Designing a minibinder against a bacterial 4Fe-4S dicluster protein

The target was a bacterial 4Fe-4S dicluster domain-containing protein, and the starting design was a helical minibinder of 94 residues.

Target sequence: MKGKIIINKDLCKGCGFCITACPRELIVFDRAVNAMAIHPAAQSDTGKCNGCGLCAIVCPDIAIEVWREAKQMHGSTGSPSRAKSRGNYGTKKS

Starting binder: PPPPLHNLPPEDRREIREKAINLDLLEEQIEFMPEMARMVSRIKRMNLRMARRRLRRRARGNPRALREIDRAFRRMERRLRRIQRRIERALANQ

A model of the two together, with the target as the first chain:
């Protein structure tokens, strides 16, 4: 399954839980700071993400949106949903 | 059915809803990655407790909002305990 995440860097307070929770180690701290002068989480390699959503589950700031490729349903159209700290099954809405 | 949250500001209602939806994502990972699901469930429990304290501070002086917050978080905590039991069963079956 292929996936990606979108991190709202201005909501992120830099706790690092998402880094610990990513089983593929795809999340790092951004070298740049956000508006709170904190180095937020950033995805380092989007090609290996499977969209499992563990990072969103642990985010206390609801800063992570998860997108996943549709695998099971025909006629699907993937679209992003605004799932803060929730796995987004951007797989489809049929 | 989800508990009513009529006495909370919209952003706090949204936070509670998103945290509840994230339990669905955690459930999906039990059979696929039970060890990681266990670690994430422990972080989630801590995050729920911290979020409850923060929302209760924001609702100080509003007993209806406090009751709504407590009811919603008790429901999520009960569900998380059921998820954790499922995780332990999945680990025991390896």
């Amino acid at each position: 399954m292929k996936g990606k995440i979108i991190i709202n860097k201005d909501l992120c307070k830099g706790c690092g839980f998402c880094i610990t929770a990513c089983p593929r180690e795809l999340i790092v701290f951004d070298r740049a700071v956000n508006a709170m002068a904190i180095h937020p989480a950033a995805q380092s390699d989007t090609g290996k993400c499977n969209g499992c959503g563990l990072c969103a589950i642990v985010c206390p700031d609801i800063a992570i949106e998860v997108w996943r490729e549709a695998k099971q349903m025909h006629g699907s159209t993937g679209s992003p949903s605004r799932a803060k700290s929730r796995g987004n099954y951007g797989t489809k809405k049929s | 059915p989800p508990p009513p949250l009529h006495n909370l500001p919209p952003e706090d209602r949204r936070e509670i809803r998103e945290k509840a939806i994230n339990l669905d994502l955690l459930e999906e990972q039990i059979e696929f990655m039970p060890e990681m699901a266990r670690m994430v469930s422990r972080i989630k429990r801590m995050n729920l407790r911290m979020a409850r304290r923060r929302l209760r501070r924001r609702a100080r002086g509003n007993p209806r909002a406090l009751r709504e917050i407590d009811r919603a978080f008790r429901r999520m905590e009960r569900r998380l305990r059921r998820i954790q039991r499922r995780i332990e069963r999945a680990l025991a079956n390896q």

The site on the target was largely hydrophobic, with F17, T20, A21, L54, A56, I57 and V58 in helices and P23, C52, P60 and I62 in loops. A strand added the positive charge of R68. The binder faced this surface with its first two helices and the loop between them.

All structures and binding effects described here were computed, and none were measured. Each round started from the best design so far, called the current lead.

1. The first replacement was K44F in helix 2, where the lysine had rested against target I57. Relative to the starting design, the variant was predicted to bind better. F44 met the same isoleucine, and an aromatic ring probably suited that greasy neighbor better than a side chain with a charged tip. The gain came even though binder E18 lost its packing on target I62 and binder N22 lost its hydrogen bond to the target's A56 backbone. K44F was carried forward.

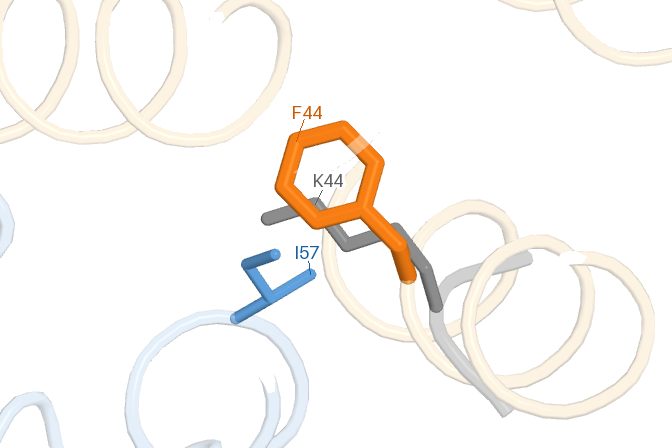
K44F beside target I57, with the old side chain in gray, the new one in orange and the target in blue. Each close-up shows one of several predicted models, with close polar atoms joined by dashes; the description keeps to bonds found in a majority of the models.

2. Next came E18Q+F44L. E18 in helix 1 had only grazed target R86 and N88, while F44 lay on target I57. With these swapped in, the design ended up a much weaker predicted binder than the current lead. Q18 packed against target I62, and L44 still reached I57, so the contacts did not explain the drop. Leucine may have filled the space less well than the ring, but neither replacement was tested alone.

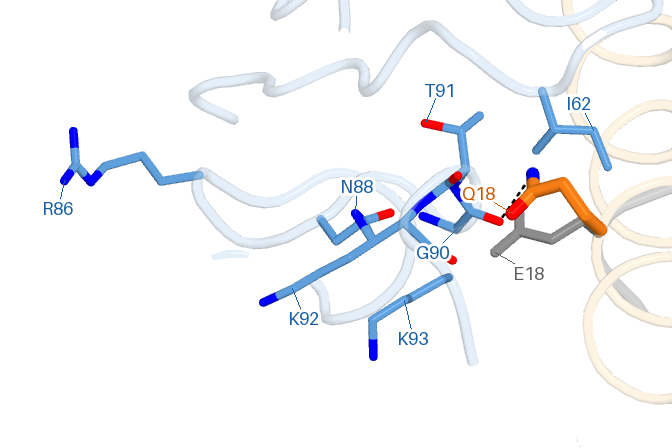
E18Q with nearby target residues, including I62, R86 and N88.

3. M33G+F44Y changed the binder's loop methionine, which sat on target P23, and added a hydroxyl to the ring beside target I57. Judged against the current lead, the variant's modelled hold was far looser. No reliable bound arrangement emerged, leaving no new contacts to inspect. Glycine could have removed packing and loosened the loop, or the hydroxyl could have been costly to bury, or both.

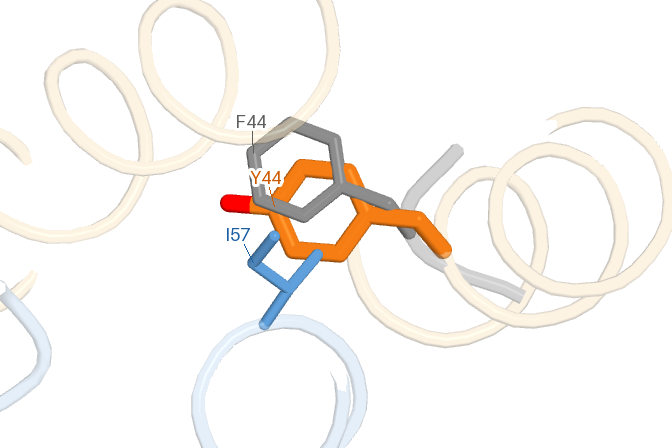
F44Y beside target I57.

4. M39Q put a polar amide in helix 2, where methionine had touched target T20 and A21. What it did, basically, was leave predicted binding about where it was. Q39 found no lasting partner, the binder shifted, and binder M36 came off target P23. The methionine's contacts therefore seemed dispensable, and the current lead stayed as it was.

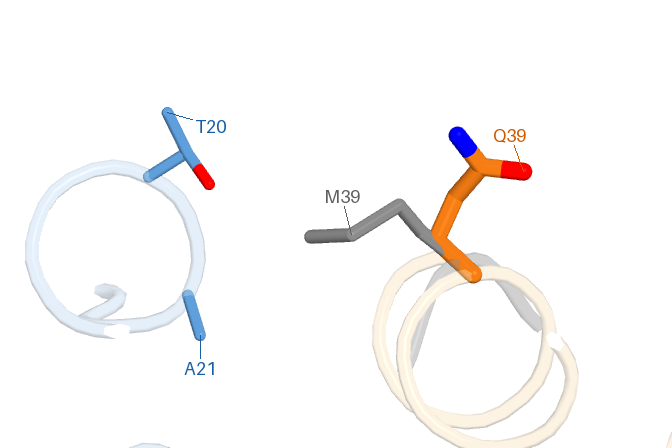
M39Q with target T20 and A21.

5. E28T shortened a helix 1 glutamate that had formed a salt bridge with target R68. Relative to the current lead, it was expected to bind far worse. T28 made no consistent contact with the target. Threonine was probably too short to reach the arginine, and its beta-branched shape is also less comfortable in a helix.

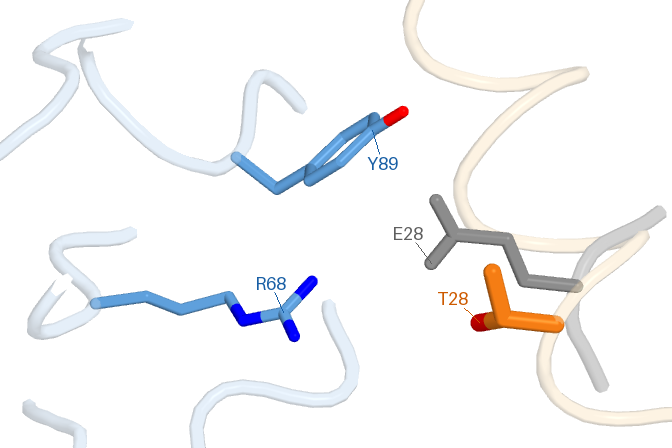
E28T with target R68 and Y89.

6. M36F placed a ring in helix 2, where methionine had leaned on target A21 and P23. With phenylalanine swapped in, the design was predicted to bind much like the current lead, and it was not adopted. F36 covered the same residues, suggesting that one hydrophobic side chain had simply taken over the job of another.

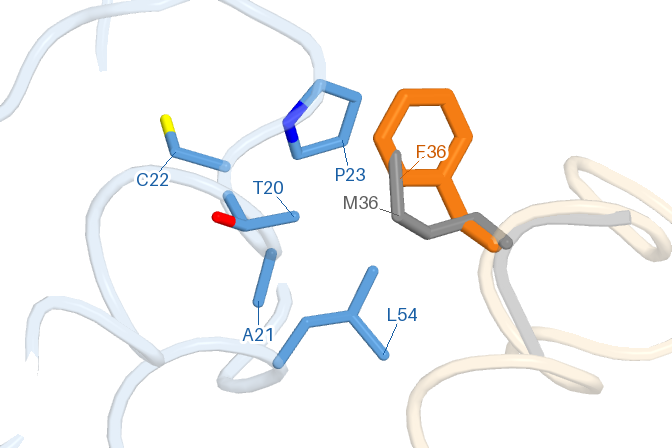
M36F with target T20, A21, C22, P23 and L54.

7. K19R replaced a helix 1 lysine that had no stable target contact in the current lead. Judged against that design, the variant's predicted hold was firmer. R19 hydrogen-bonded to the backbone of target P60 and lay against target I62. Since the charge was unchanged, arginine's longer reach and broader hydrogen-bonding head probably made the difference. The binder also shifted: its E18 regained target I62, and its N22 packed on target A56 and recovered the backbone hydrogen bond there. Meanwhile binder E15 left I62, and binder M36 left target A21 and P23. K19R joined K44F in the current lead.

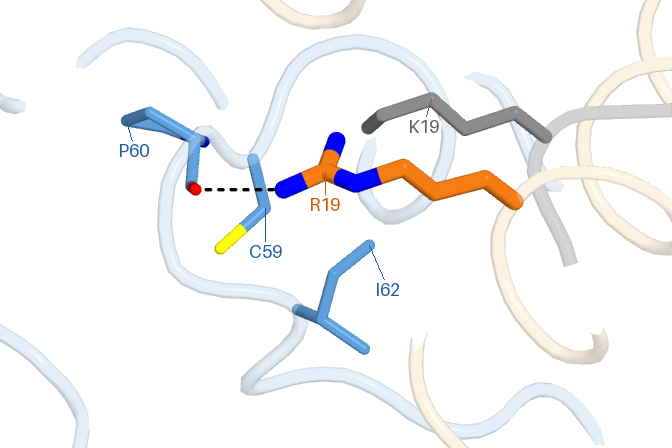
K19R with target C59, P60 and I62.

8. F44R exchanged the helix 2 ring on target I57 for an arginine. Its basic effect was to reduce predicted binding sharply. The variant could not be placed on the target with confidence, so any explanation was tentative. Still, the result agreed with the first round, in that a positive charge seemed a poor substitute for phenylalanine beside this hydrophobic patch.

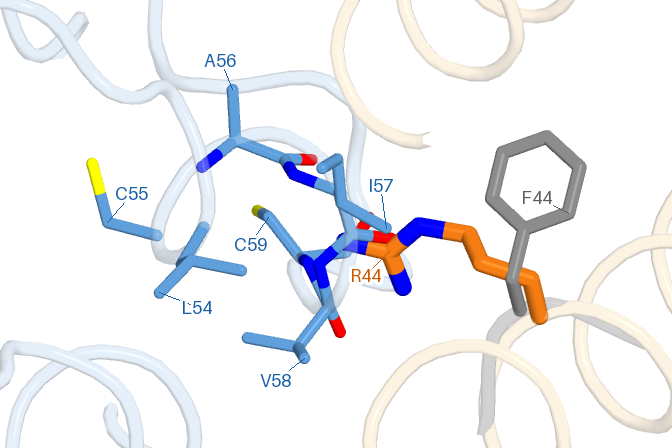
F44R laid onto the earlier design's pose, with target residues L54 through C59.

9. R19K+N22Q altered two helix 1 positions. R19 had engaged target P60 and I62, while N22 had hydrogen-bonded to the target's A56 backbone and packed on A56 and I57. Relative to the current lead, the pair was predicted to bind worse. K19 had no steady partner, and Q22 touched target I57 and Y89 without the hydrogen bond. The binder moved, with its E18 and L25 losing packing and its M36 regaining target A21. Undoing the arginine plausibly cost something, so the glutamine's own effect remained unclear.

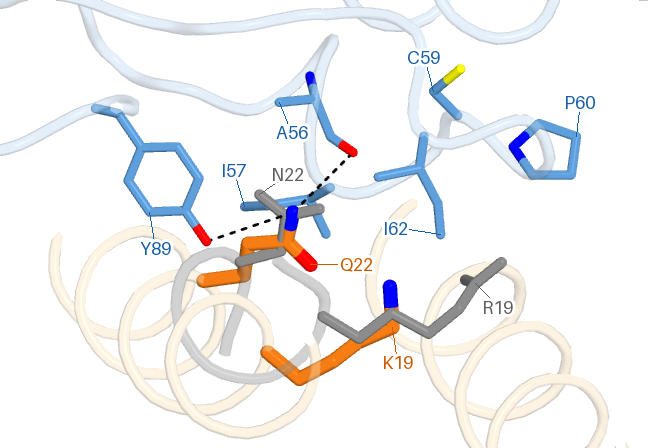
R19K+N22Q with target A56, I57, C59, P60, I62 and Y89.

10. E28Q took the charge off the glutamate paired with target R68 while keeping its length. With glutamine swapped in, the design ended up about level with the current lead in predicted binding, and E28 was retained. Q28 hydrogen-bonded to R68, and binder I21 picked up target K84. Set beside the threonine result, this suggested that reaching the arginine with a polar group mattered more than carrying a full negative charge.

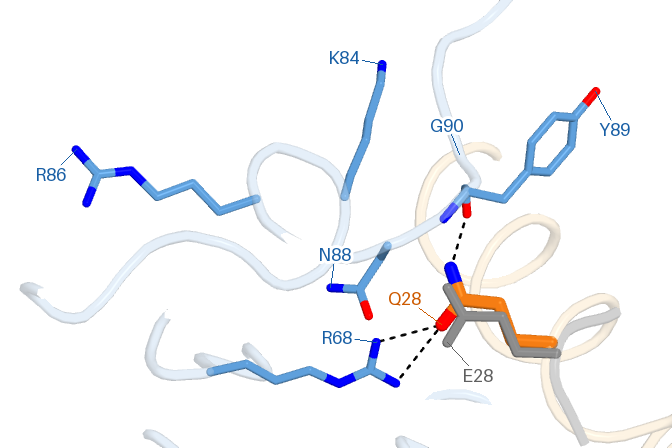
E28Q with target R68, K84, R86 and N88 through G90.

11. R17A trimmed a helix 1 arginine that had no regular contact with the target. Judged against the current lead, the computed hold was neither firmer nor looser. The binder's placement shifted, but the alanine found no partner either, as would be expected for a position outside the working interface.

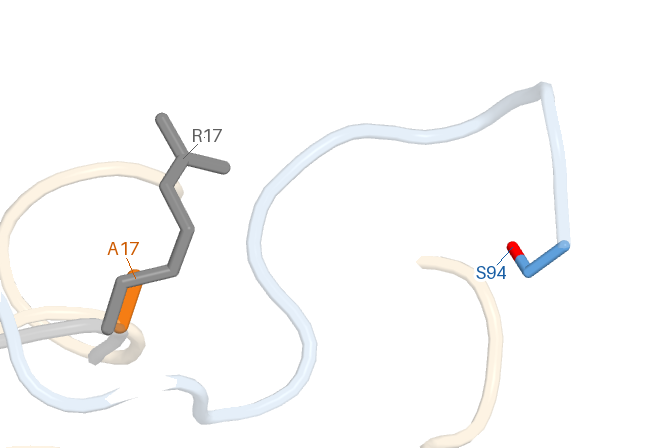
R17A with target S94.

12. E28F put an aromatic ring in place of the glutamate bridging to target R68. What this did was reduce predicted binding. F28 only brushed the arginine, and the binder moved, gaining some packing elsewhere but losing it at target C52, A56 and V66. The ring apparently could not stand in for the polar interaction that glutamate and glutamine both offered.

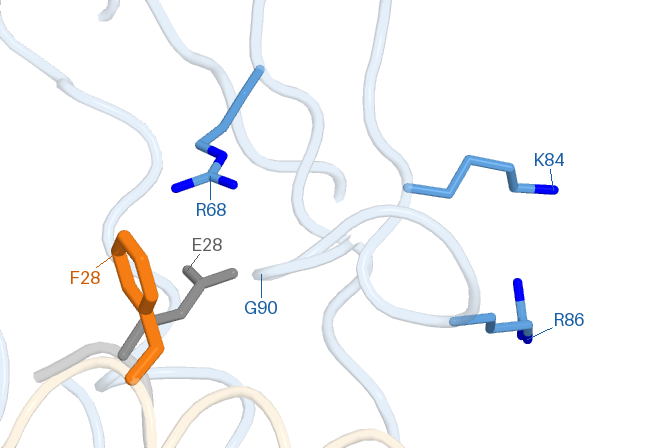
E28F with target R68, K84, R86 and G90.

13. R17S put a small polar residue in place of the unengaged helix 1 arginine. Relative to the current lead, it was expected to bind about the same. Serine made no sustained target contact, although binder M46 gained packing on target F17. As with alanine, the side chain at binder position 17 seemed to matter little, and neither replacement was kept.

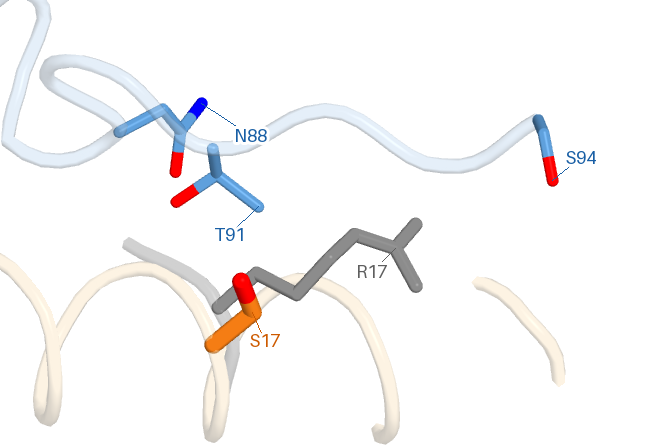
R17S with target N88, T91 and S94.

14. L25Y enlarged a helix 1 leucine that had rested on target I57 and V66. With tyrosine in place, the design ended up with much the same predicted binding as the current lead, which kept its leucine. Y25 held both contacts and added target G53 as the binder shifted. There was evidently room for a ring, but touching more of the surface brought no clear benefit.

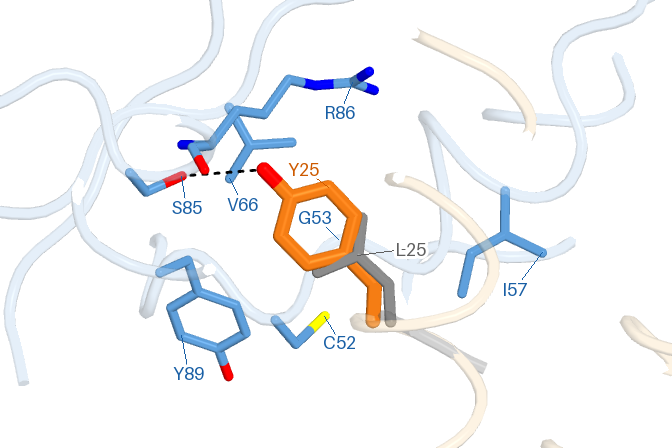
L25Y with surrounding target residues, including G53, I57 and V66.

15. E28D+N47M shortened the acid paired with target R68 and replaced a helix 2 asparagine, which had hydrogen-bonded to the target's V58 backbone and touched its P60. Judged against the current lead, the predicted hold was much looser. D28 kept the salt bridge, and M47 spread over target F17, V58, C59 and P60. However, the asparagine's hydrogen bond was gone, as was the one from binder R19 to P60. Extra hydrophobic contact may have failed to pay for those lost backbone bonds, though the aspartate could also have contributed.

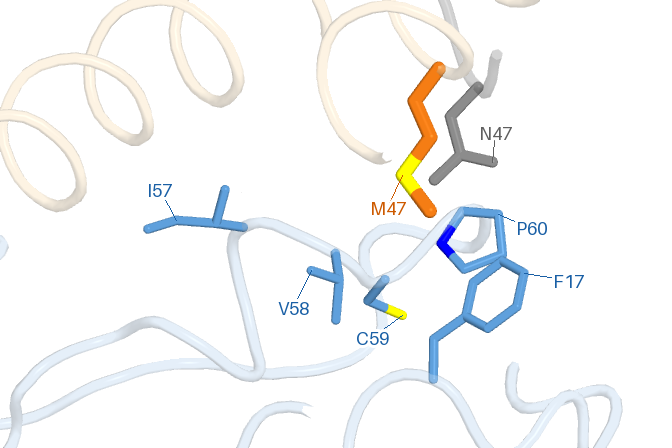
N47M with target F17, I57, V58, C59 and P60.

16. M36P introduced proline where the methionine now lay against target L54. In effect, it left computed binding as it was, and the current lead stood. P36 only skimmed L54, while binder M46 gained target F17. Proline often disrupts helices, but it was probably tolerated here because the position lay near the start of helix 2.

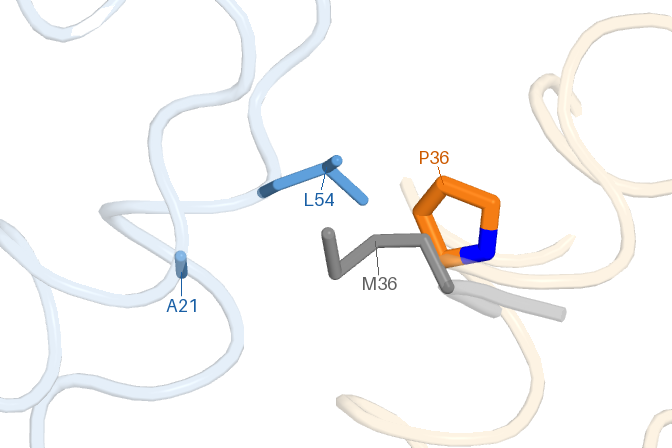
M36P with target A21 and L54.

17. L26F+E28D changed a helix 1 leucine on target I57 together with the glutamate facing target R68. Relative to the current lead, this variant was predicted to bind worse. F26 stayed on I57, but this time D28 had no stable partner. The binder shifted, its Q29 lost a hydrogen bond to the target's C52 backbone, and its M33 and M36 came off target L54. The bulkier ring may have displaced the binder, or the shorter acid may have anchored it less well, and the two effects could not be separated.

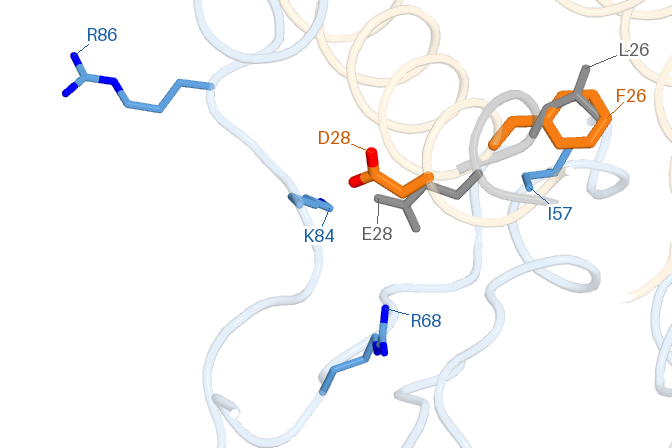
L26F+E28D with target I57, R68, K84 and R86.

18. I21A+M36R trimmed a helix 1 isoleucine with no persistent target contact and replaced the helix 2 methionine on target L54. What the pair did, basically, was boost predicted binding. R36 hydrogen-bonded to the backbone of target T20 and A21 while packing on target P23 and L54, and the binder's new A21 lightly touched target N88. Binder M39 gained target T20, although binder N22, L25 and L26 each lost some packing. Arginine's combination of a greasy stem and a hydrogen-bonding tip offered a plausible explanation, but neither replacement was isolated. Both were carried forward.

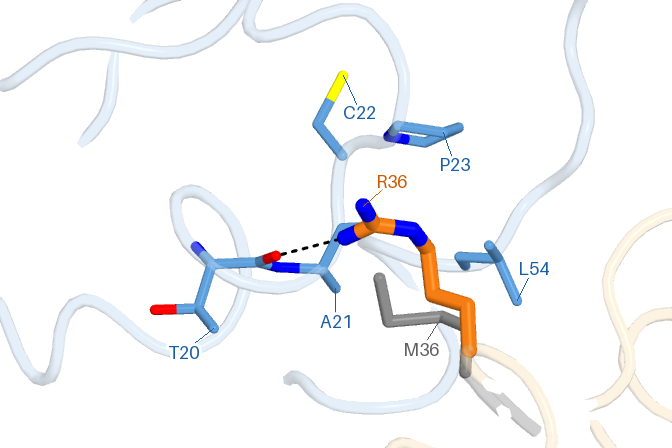
M36R with target T20, A21, C22, P23 and L54.

The best design overall was K19R+I21A+M36R+K44F. It was predicted to bind far better than the starting design, with a confidently modelled interface.

Final binder: PPPPLHNLPPEDRREIRERAANLDLLEEQIEFMPERARMVSRIFRMNLRMARRRLRRRARGNPRALREIDRAFRRMERRLRRIQRRIERALANQ

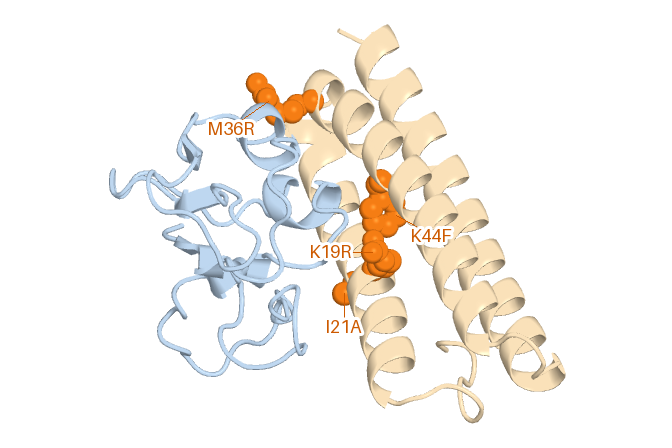
The whole final complex, with the target in pale blue, the binder in pale orange and the side chains that differ from the start as orange spheres.

Taken together, the predictions favored a hydrophobic center bordered by polar side chains able to reach their partners. In the final model, binder L25, V40, I43 and F44 covered the patch formed by target F17, L54, I57 and V58, while binder M33 lay over target P23 and L54. Phenylalanine was the preferred residue at binder position 44. Around that center, the best design used binder R19, R36 and N47 to hydrogen-bond to the target's backbone, with R19 the only one supported by a single replacement. Binder position 28 did best with glutamate or glutamine reaching target R68, whereas positions 17, 25 and 39 tolerated the replacements tried.

The predictions argued against a positive charge at binder position 44 and against threonine or phenylalanine at 28. Less certainly, because these came in pairs, they also disfavored leucine or tyrosine at 44, glycine at 33, aspartate at 28, and trading the backbone hydrogen bond at 47 for more hydrophobic packing.